The binder covers a patch of strands and adjoining loops on a cyanovirin-N domain-containing protein from leotiomyceta, a surface that mixes hydrophobic, polar and acidic side chains. All the structures and binding outcomes described here came from computational prediction, and none was measured.

Target sequence: MYASKIVASLGLFLGLATATVNVGKDSAGDTVAWIGGESECTNVFIAGNGANPCGINFTLNNGVTFQLVGCGGAGLSLDNGDGSFNSNCQFGEQNLQCGIQQQWSCF

The starting design, a helical minibinder of 94 residues: SDVEELARLRQRLEEAESPEEQQRLIEEIFEVLERMEVPEEAEEAFPLHESLKQSLKEWAENWENYDEQQRQGFIAWVRRKLAEFFEALERAAQ

Computed backbone of the complex, before any changes:
């Protein structure tokens, strides 16, 4: 684990390809997110089943804060925590471990 | 121990009915997670510990801005994640 902290510091350049944010549902129907390339079991909570997940700040395990935009619209996108645009999200369902169903990938 | 304290807080969180009590318990859970040591060999527990801390920090800071449905969903998620965290710690202790 401590070697990962050192590598993450020096590997900032090598880790750039993992900027993807994945979004999905957990076994209770909560909307959750995690960093692409990392385990979906490390997800963070955005909103409970039936609640609108857009406009809610969530902070991933890399310390970066985002919010979702476009819920209920034609497509989902990801804003940075300050409200500026980050990326568009692509829909795609995939059942994963830990009871997670991925629904979107934002890159 | 910190694990026993987390288990007691998890139970109190399940029983809490007021937003003020819920917020207090969430803050206490965050504080225990912040100070506790996760054994280096408990590899599965590290990402759960981090996910809990990130989410607890965010929700405690904005607790009054969430509605009742959001708060209940978050509380249920915290209780499940704590159970997963305890299981990961138990597996590492085998």
């Amino acid at each position: 684990m401590y070697a990962s902290k050192i590598v993450a510091s020096l590997g900032l350049f090598l880790g750039l390809a993992t900027a993807t944010v994945n979004v999905g549902k957990d076994s209770a129907g909560d909307t959750v997110a995690w960093i692409g390339g990392e385990s979906e079991c490390t997800n963070v909570f955005i909103a409970g089943n039936g609640a609108n997940p857009c406009g809610i700040n969530f902070t991933l395990n890399n310390g970066v804060t985002f919010q979702l935009v476009g819920c209920g619209g034609a497509g989902l996108s990801l804003d940075n925590g300050d409200g500026s645009f980050n990326s568009n999200c692509q829909f795609g369902e995939q059942n994963l471990q830990c009871g997670i169903q991925q629904q979107w990938s934002c890159f | 121990s910190d694990v026993e304290e987390l288990a007691r807080l998890r139970q109190r969180l399940e029983e809490a009915e007021s937003p003020e009590e819920q917020q207090r318990l969430i803050e206490e859970i965050f504080e225990v997670l912040e100070r506790m040591e996760v054994p280096e060999e408990a590899e599965e527990a590290f990402p759960l510990h981090e996910s809990l801390k990130q989410s607890l920090k965010e929700w405690a800071e904005n607790w009054e801005n969430y509605d009742e449905q959001q708060r209940q969903g978050f509380i249920a998620w915290v209780r499940r994640k704590l159970a997963e965290f305890f299981e990961a710690l138990e597996r590492a202790a085998q």

At the start, binder helix 3 lay against target T42, N43, F45 and N61, while helix 4 also covered target F45 and reached target D26 and D30. Below, target residues are always labelled as such, and all others belong to the binder. Each candidate was made from the best design so far, called the parent, and compared with it.

## Candidate 1: P47->D

With P47->D, predicted affinity rose sharply. The proline in helix 3 had rested on target T42, and the aspartate touched both target C41 and T42. Further along the helix, Q54 gained packing against target V44 and L60 and a hydrogen bond to the backbone of target T59, while S51 and W77 gave up some contacts. Replacing a rigid proline with a short polar residue may have let the helix settle differently. The edit was carried forward.

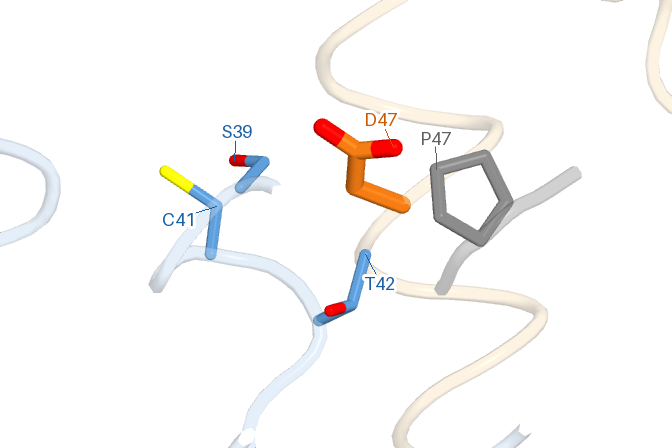
P47->D beside target S39, C41 and T42, with the old side chain in gray, the new one in orange and target residues in blue. Each close-up shows one of several predicted models, with close polar atoms joined by dashes; a bond that most other predictions lack is treated as absent in the text.

## Candidate 2: Q54->A/W77->Q

The pair Q54->A/W77->Q ranked far lower than the parent. Q54 had spanned target V44, T59 and L60, and W77 in helix 4 had leaned on target F45. After the edits, the binder could not be placed reliably. Alanine is probably too short to replace the glutamine's contacts, but this candidate could not separate the effects of the two edits.

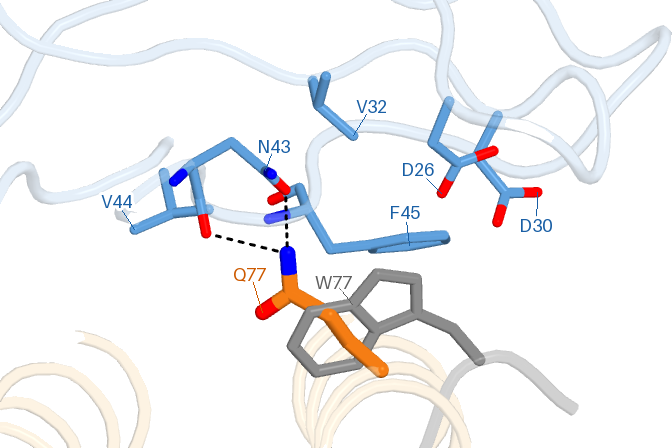
W77->Q among target D26, D30, V32, N43, V44 and F45.

## Candidate 3: D47->E/W77->Q

D47->E/W77->Q was computed to be strongly unfavorable. It lengthened the acid that sat against target C41 and T42 and removed an aromatic ring from beside target F45. No trustworthy bound arrangement emerged, so there were no new contacts to interpret. Although W77->Q had now appeared in two poor candidates, its partner could have been responsible each time.

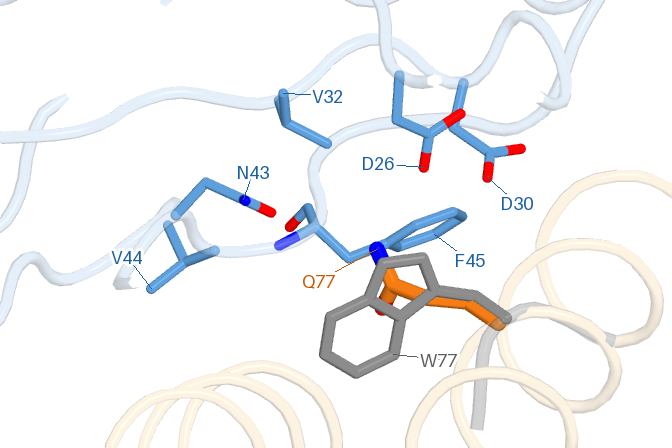
W77->Q, overlaid on the parent's pose, near target D30, N43 and F45.

## Candidate 4: W77->I/R80->Y

Predicted affinity fell steeply with W77->I/R80->Y, both in helix 4. In the parent, W77 touched target F45, while R80 lay against target A28 and formed a salt bridge with target D30. Tyrosine cannot supply that positive charge, which is a plausible cost. However, the binder's position became uncertain, and neither edit was tested alone.

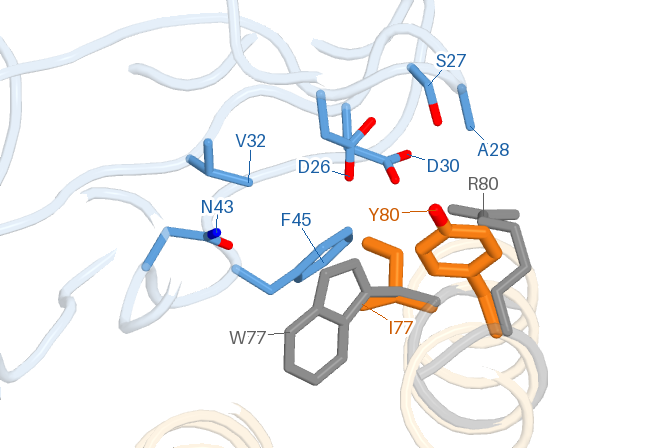
W77->I/R80->Y, overlaid on the parent's pose, near target D26, A28, D30 and F45.

## Candidate 5: S55->N

The modelled interface deteriorated with S55->N. This helix 3 serine had hydrogen-bonded to the backbone of target F45. Asparagine kept that bond and added contact with target V44, but Q54 lost its packing against target V44, T59 and L60. The larger side chain seems to have gained its contact at a neighbor's expense.

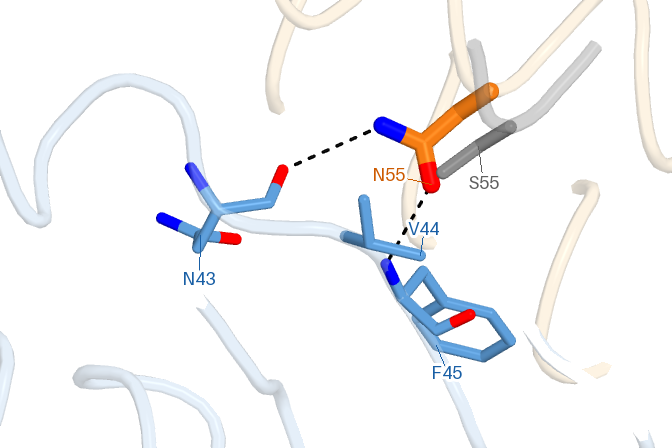
S55->N alongside target N43, V44 and F45.

## Candidate 6: Q11->E/E50->R

Q11->E/E50->R ranked higher, and both edits passed into the new parent. Position 11, in helix 1, had no consistent contact with the target before or after. E50 had only grazed target N61, whereas arginine packed against it and made a salt bridge with target E38. Q54 also gained contact with target N61. Reversing the charge near a target acid is the likelier explanation, though it was not tested separately.

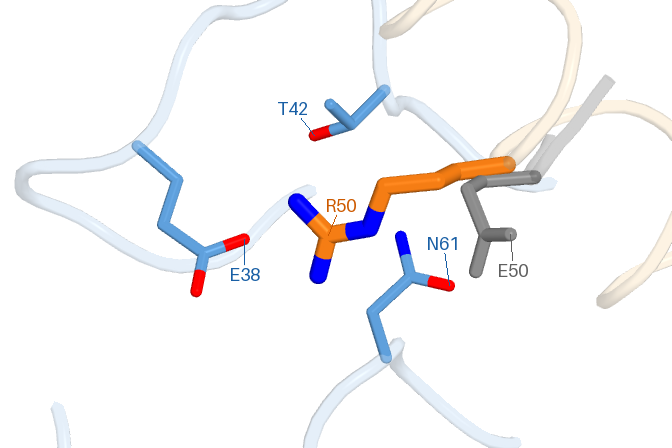
E50->R with target E38, T42 and N61.

## Candidate 7: S55->N

On the updated parent, S55->N was computed to be highly unfavorable. Asparagine retained the serine's bond to the backbone of target F45, bonded to the backbone of target N43 as well, and touched target V44. Once more, Q54 came away from target V44, T59 and L60. Extra hydrogen bonding apparently could not make up for that lost packing.

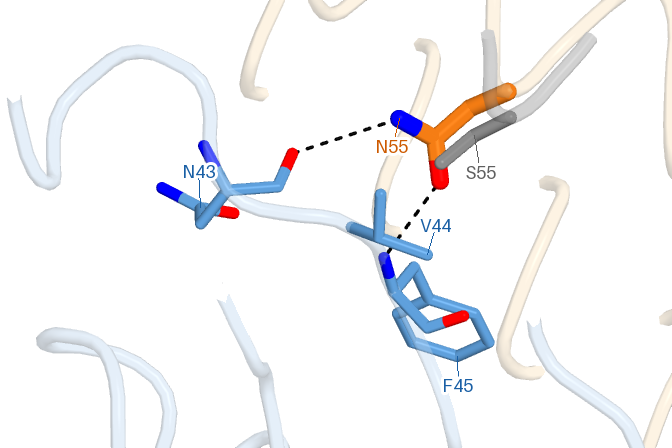
S55->N next to target N43, V44 and F45.

## Candidate 8: D47->R

D47->R brought a large fall in predicted affinity. In this parent, the aspartate hydrogen-bonded to target S39 besides touching target C41 and T42. Arginine kept the contact with target T42 and paired with target E38, but R50 lost its own salt bridge to that acid. Q54 and E58 also lost hydrogen bonds to target T59. The new charge appears to have competed with R50 for a partner that was already taken.

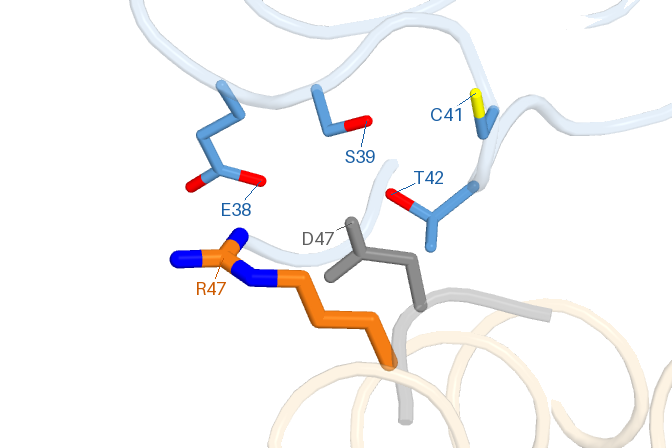
D47->R amid target E38, S39, C41 and T42.

## Candidate 9: D47->Q

The candidate carrying D47->Q ranked much lower. Glutamine stayed against target T42 but exchanged the contacts with target S39 and C41 for hydrogen bonds to target N61. Although other bonds formed elsewhere, R50 lost its salt bridge to target E38, and S51 lost its hold on target T42 and N43. A longer, neutral side chain seemed unable to maintain the local arrangement.

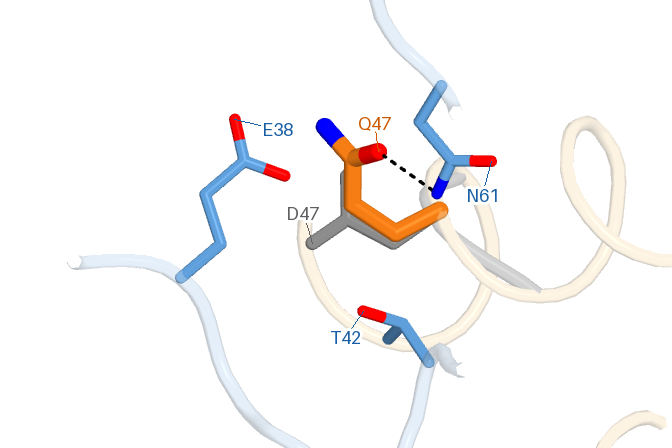
D47->Q near target E38, T42 and N61, with the parent overlaid on the new pose.

## Candidate 10: F74->E

After F74->E, the modelled interface deteriorated severely. F74, in helix 4, had joined W59 and W77 around target F45, and with glutamate there the prediction gave no dependable placement of the binder. The edit probably both removed hydrophobic packing and put a charge where it would be poorly solvated.

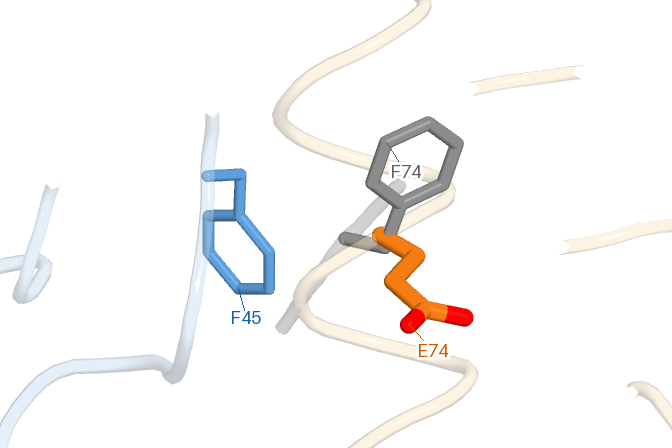
F74->E beside target F45.

## Candidate 11: W59->Y

W59->Y ranked far below the parent. Like the tryptophan it replaced in helix 3, tyrosine lay against target F45, and both it and Q70 gained hydrogen bonds to the backbone of target I46. These contacts do not explain the drop. The broader tryptophan ring may simply have covered this surface better.

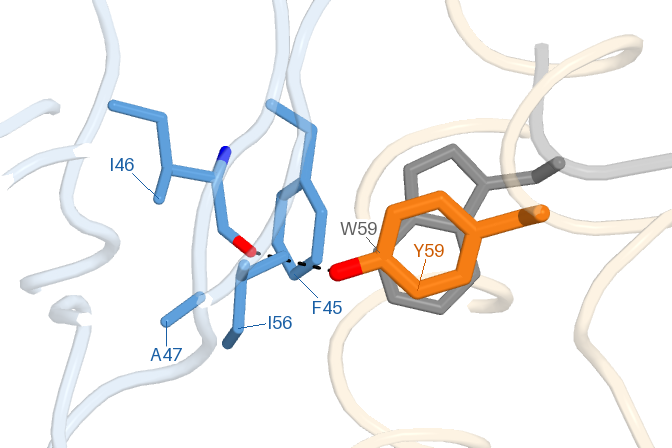
W59->Y with target F45, I46, A47 and I56.

## Candidate 12: D47->Q/R50->K

Together, D47->Q/R50->K were computed to be very unfavorable. Both new residues hydrogen-bonded to target N61, while the aspartate's bond to target S39 and the arginine's salt bridge to target E38 disappeared. S51 rearranged its contacts, and Q54 left target V44. Since D47->Q alone had already broken that salt bridge and fared badly, this says little about lysine itself.

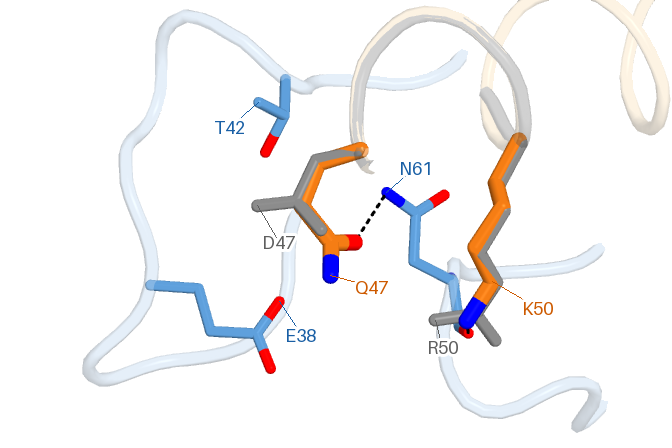
D47->Q/R50->K near target E38, T42 and N61, with the parent overlaid on the new pose.

## Candidate 13: E58->T

Predicted affinity rose with E58->T, and the edit was kept. The glutamate in helix 3 had hydrogen-bonded to target T59, whereas threonine only brushed target N57 and T59. The gain is not evident from the contacts. One possibility is that shedding a flexible, negatively charged side chain near an acidic target was worth more than the bond.

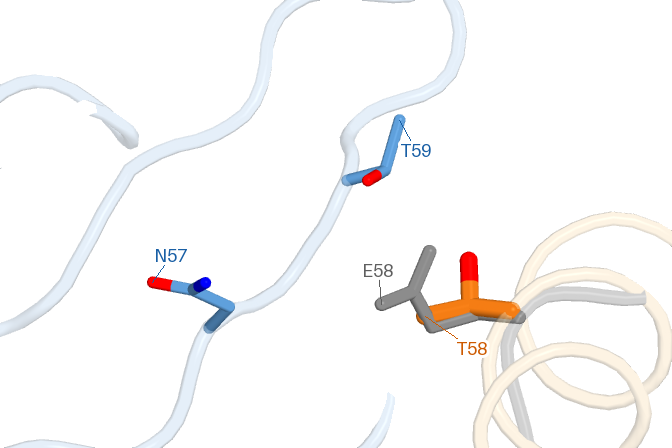
E58->T beside target N57 and T59.

## Candidate 14: F74->L

F74->L left the ranking essentially unchanged. Leucine sat against target F45 as phenylalanine had. Set beside the glutamate result, this suggests that the position needed a hydrophobic side chain but not necessarily an aromatic one. The parent retained F74.

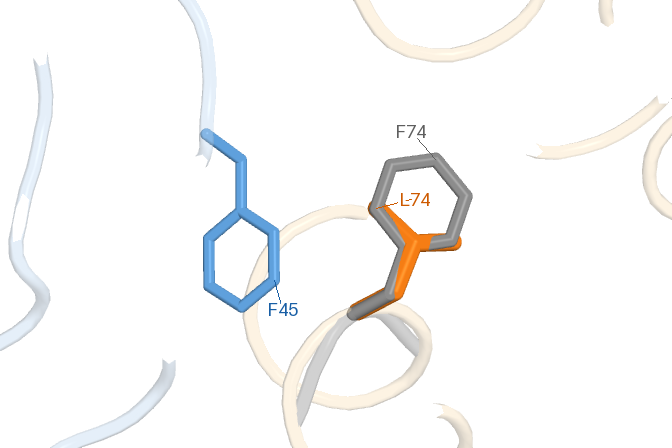
F74->L next to target F45.

## Candidate 15: D47->E

With D47->E alone, the modelled interface deteriorated greatly. Glutamate still touched target T42 and bonded to target N61, but it lost target S39 and C41 and brought its charge close to target E38. The R50 salt bridge went too, as did Q54's packing against target V44 and L60. The extra methylene probably turned a well-placed acid into a source of repulsion. This edit could also have been enough to account for candidate 3.

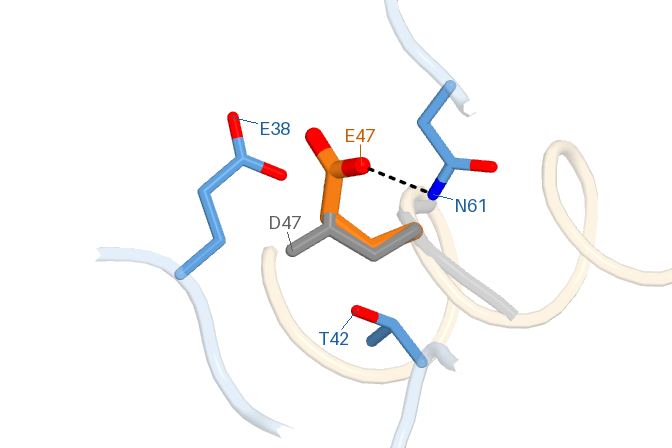
D47->E near target E38, T42 and N61, with the parent overlaid on the new pose.

## Candidate 16: G73->W

G73->W ranked lower than the parent. The glycine in helix 4 had made only marginal contact with target F45, while tryptophan reached target G48 and A51. The added contacts offer no clear reason for the decline, although such a large ring may have been awkward to accommodate.

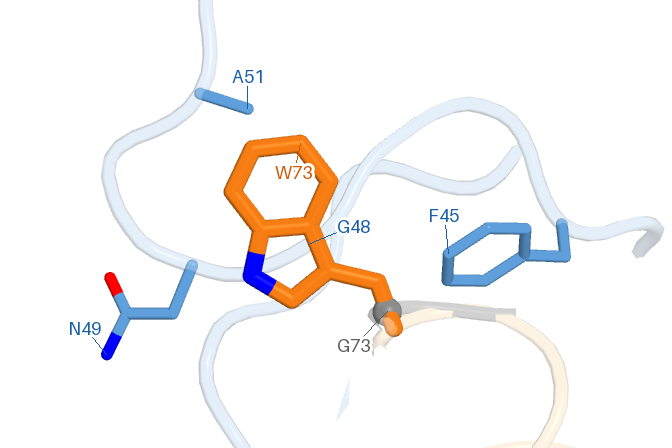
G73->W among target F45, G48, N49 and A51.

## Candidate 17: S51->A

Predicted affinity fell a long way with S51->A. The serine in helix 3 had nestled against target T42 and bonded to the backbone of target N43, whereas alanine bonded to target N61 through its own backbone. D47 lost target S39 and C41 and ended up near the like charge of target E38, which no longer paired with R50. The serine hydroxyl thus appeared to keep its neighbors in register.

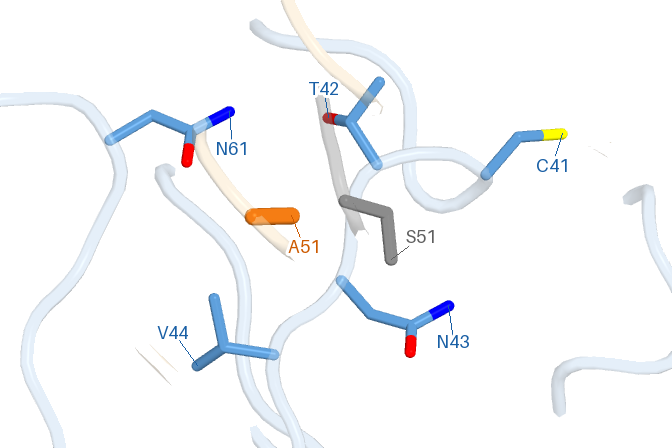
S51->A with target C41, T42, N43, V44 and N61.

## Candidate 18: Q70->L

Q70->L was computed to be about neutral. Leucine turned a glancing contact between helix 4 and target I56 into proper packing, and Q69 gained contact with target A51. More hydrophobic contact here apparently offered little net benefit, and the edit was not kept.

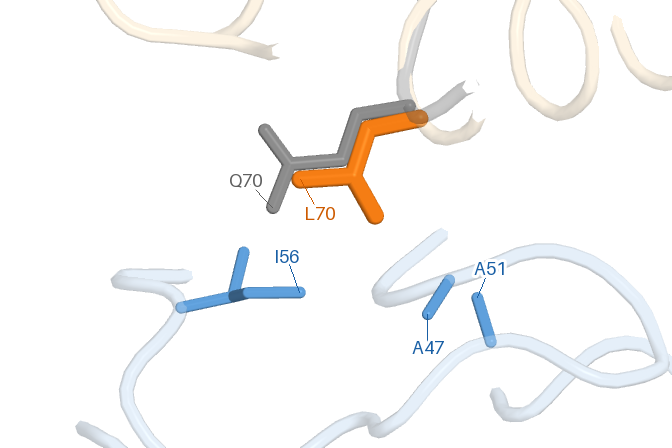
Q70->L near target A47, A51 and I56.

## Candidate 19: W77->Q

On its own, W77->Q ranked about level with the parent, which stayed as it was. Tryptophan had lain against target D30 and F45, while glutamine touched target D26 and A28 and hydrogen-bonded to target S27. The binder shifted, with L48 taking over from D47 against target C41 and T42. New contacts may therefore have offset the lost ones. This points toward the partner edits in candidates 2 and 3, though those had a different parent.

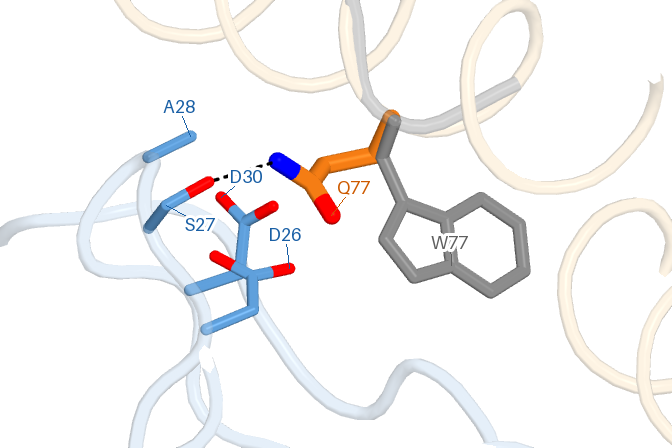
W77->Q near target D26, S27, A28 and D30, with the parent overlaid on the new pose.

## What the predictions favor

The best design was candidate 13, carrying Q11->E/P47->D/E50->R/E58->T. It ranked far higher than the start, and its interface was predicted with confidence.

Its sequence: SDVEELARLRERLEEAESPEEQQRLIEEIFEVLERMEVPEEAEEAFDLHRSLKQSLKTWAENWENYDEQQRQGFIAWVRRKLAEFFEALERAAQ

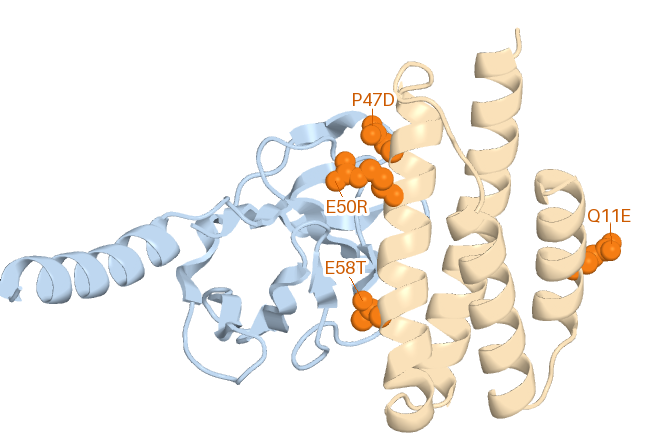
The whole final complex, with the target in pale blue, the binder in pale orange and side chains that differ from the start as orange spheres.

Around target E38 to N43, the predictions favor a closely fitted polar group on helix 3: a short aspartate at 47 for target S39, C41 and T42, an arginine at 50 for target E38, and a serine at 51 for the backbone of target N43. Further along, they favor keeping Q54 across target V44 and T59 to N61, with a small serine at 55 bonding to the backbone of target F45. At 58, threonine is preferred to glutamate.

Around the ring of target F45, they favor hydrophobic cover, with tryptophan at 59 and either phenylalanine or leucine at 74. Position 77 tolerated glutamine in a shifted pose. R80 supplied a positive partner for target D30, though its contribution was never isolated.

The changes to avoid, on these predictions, are longer side chains at 47 whatever their charge, alanine at 51, asparagine at 55, tyrosine at 59, tryptophan at 73 and an acid at 74. Several of these added hydrogen bonds or packing and still ranked lower, so a new contact is best judged together with what its neighbors lose.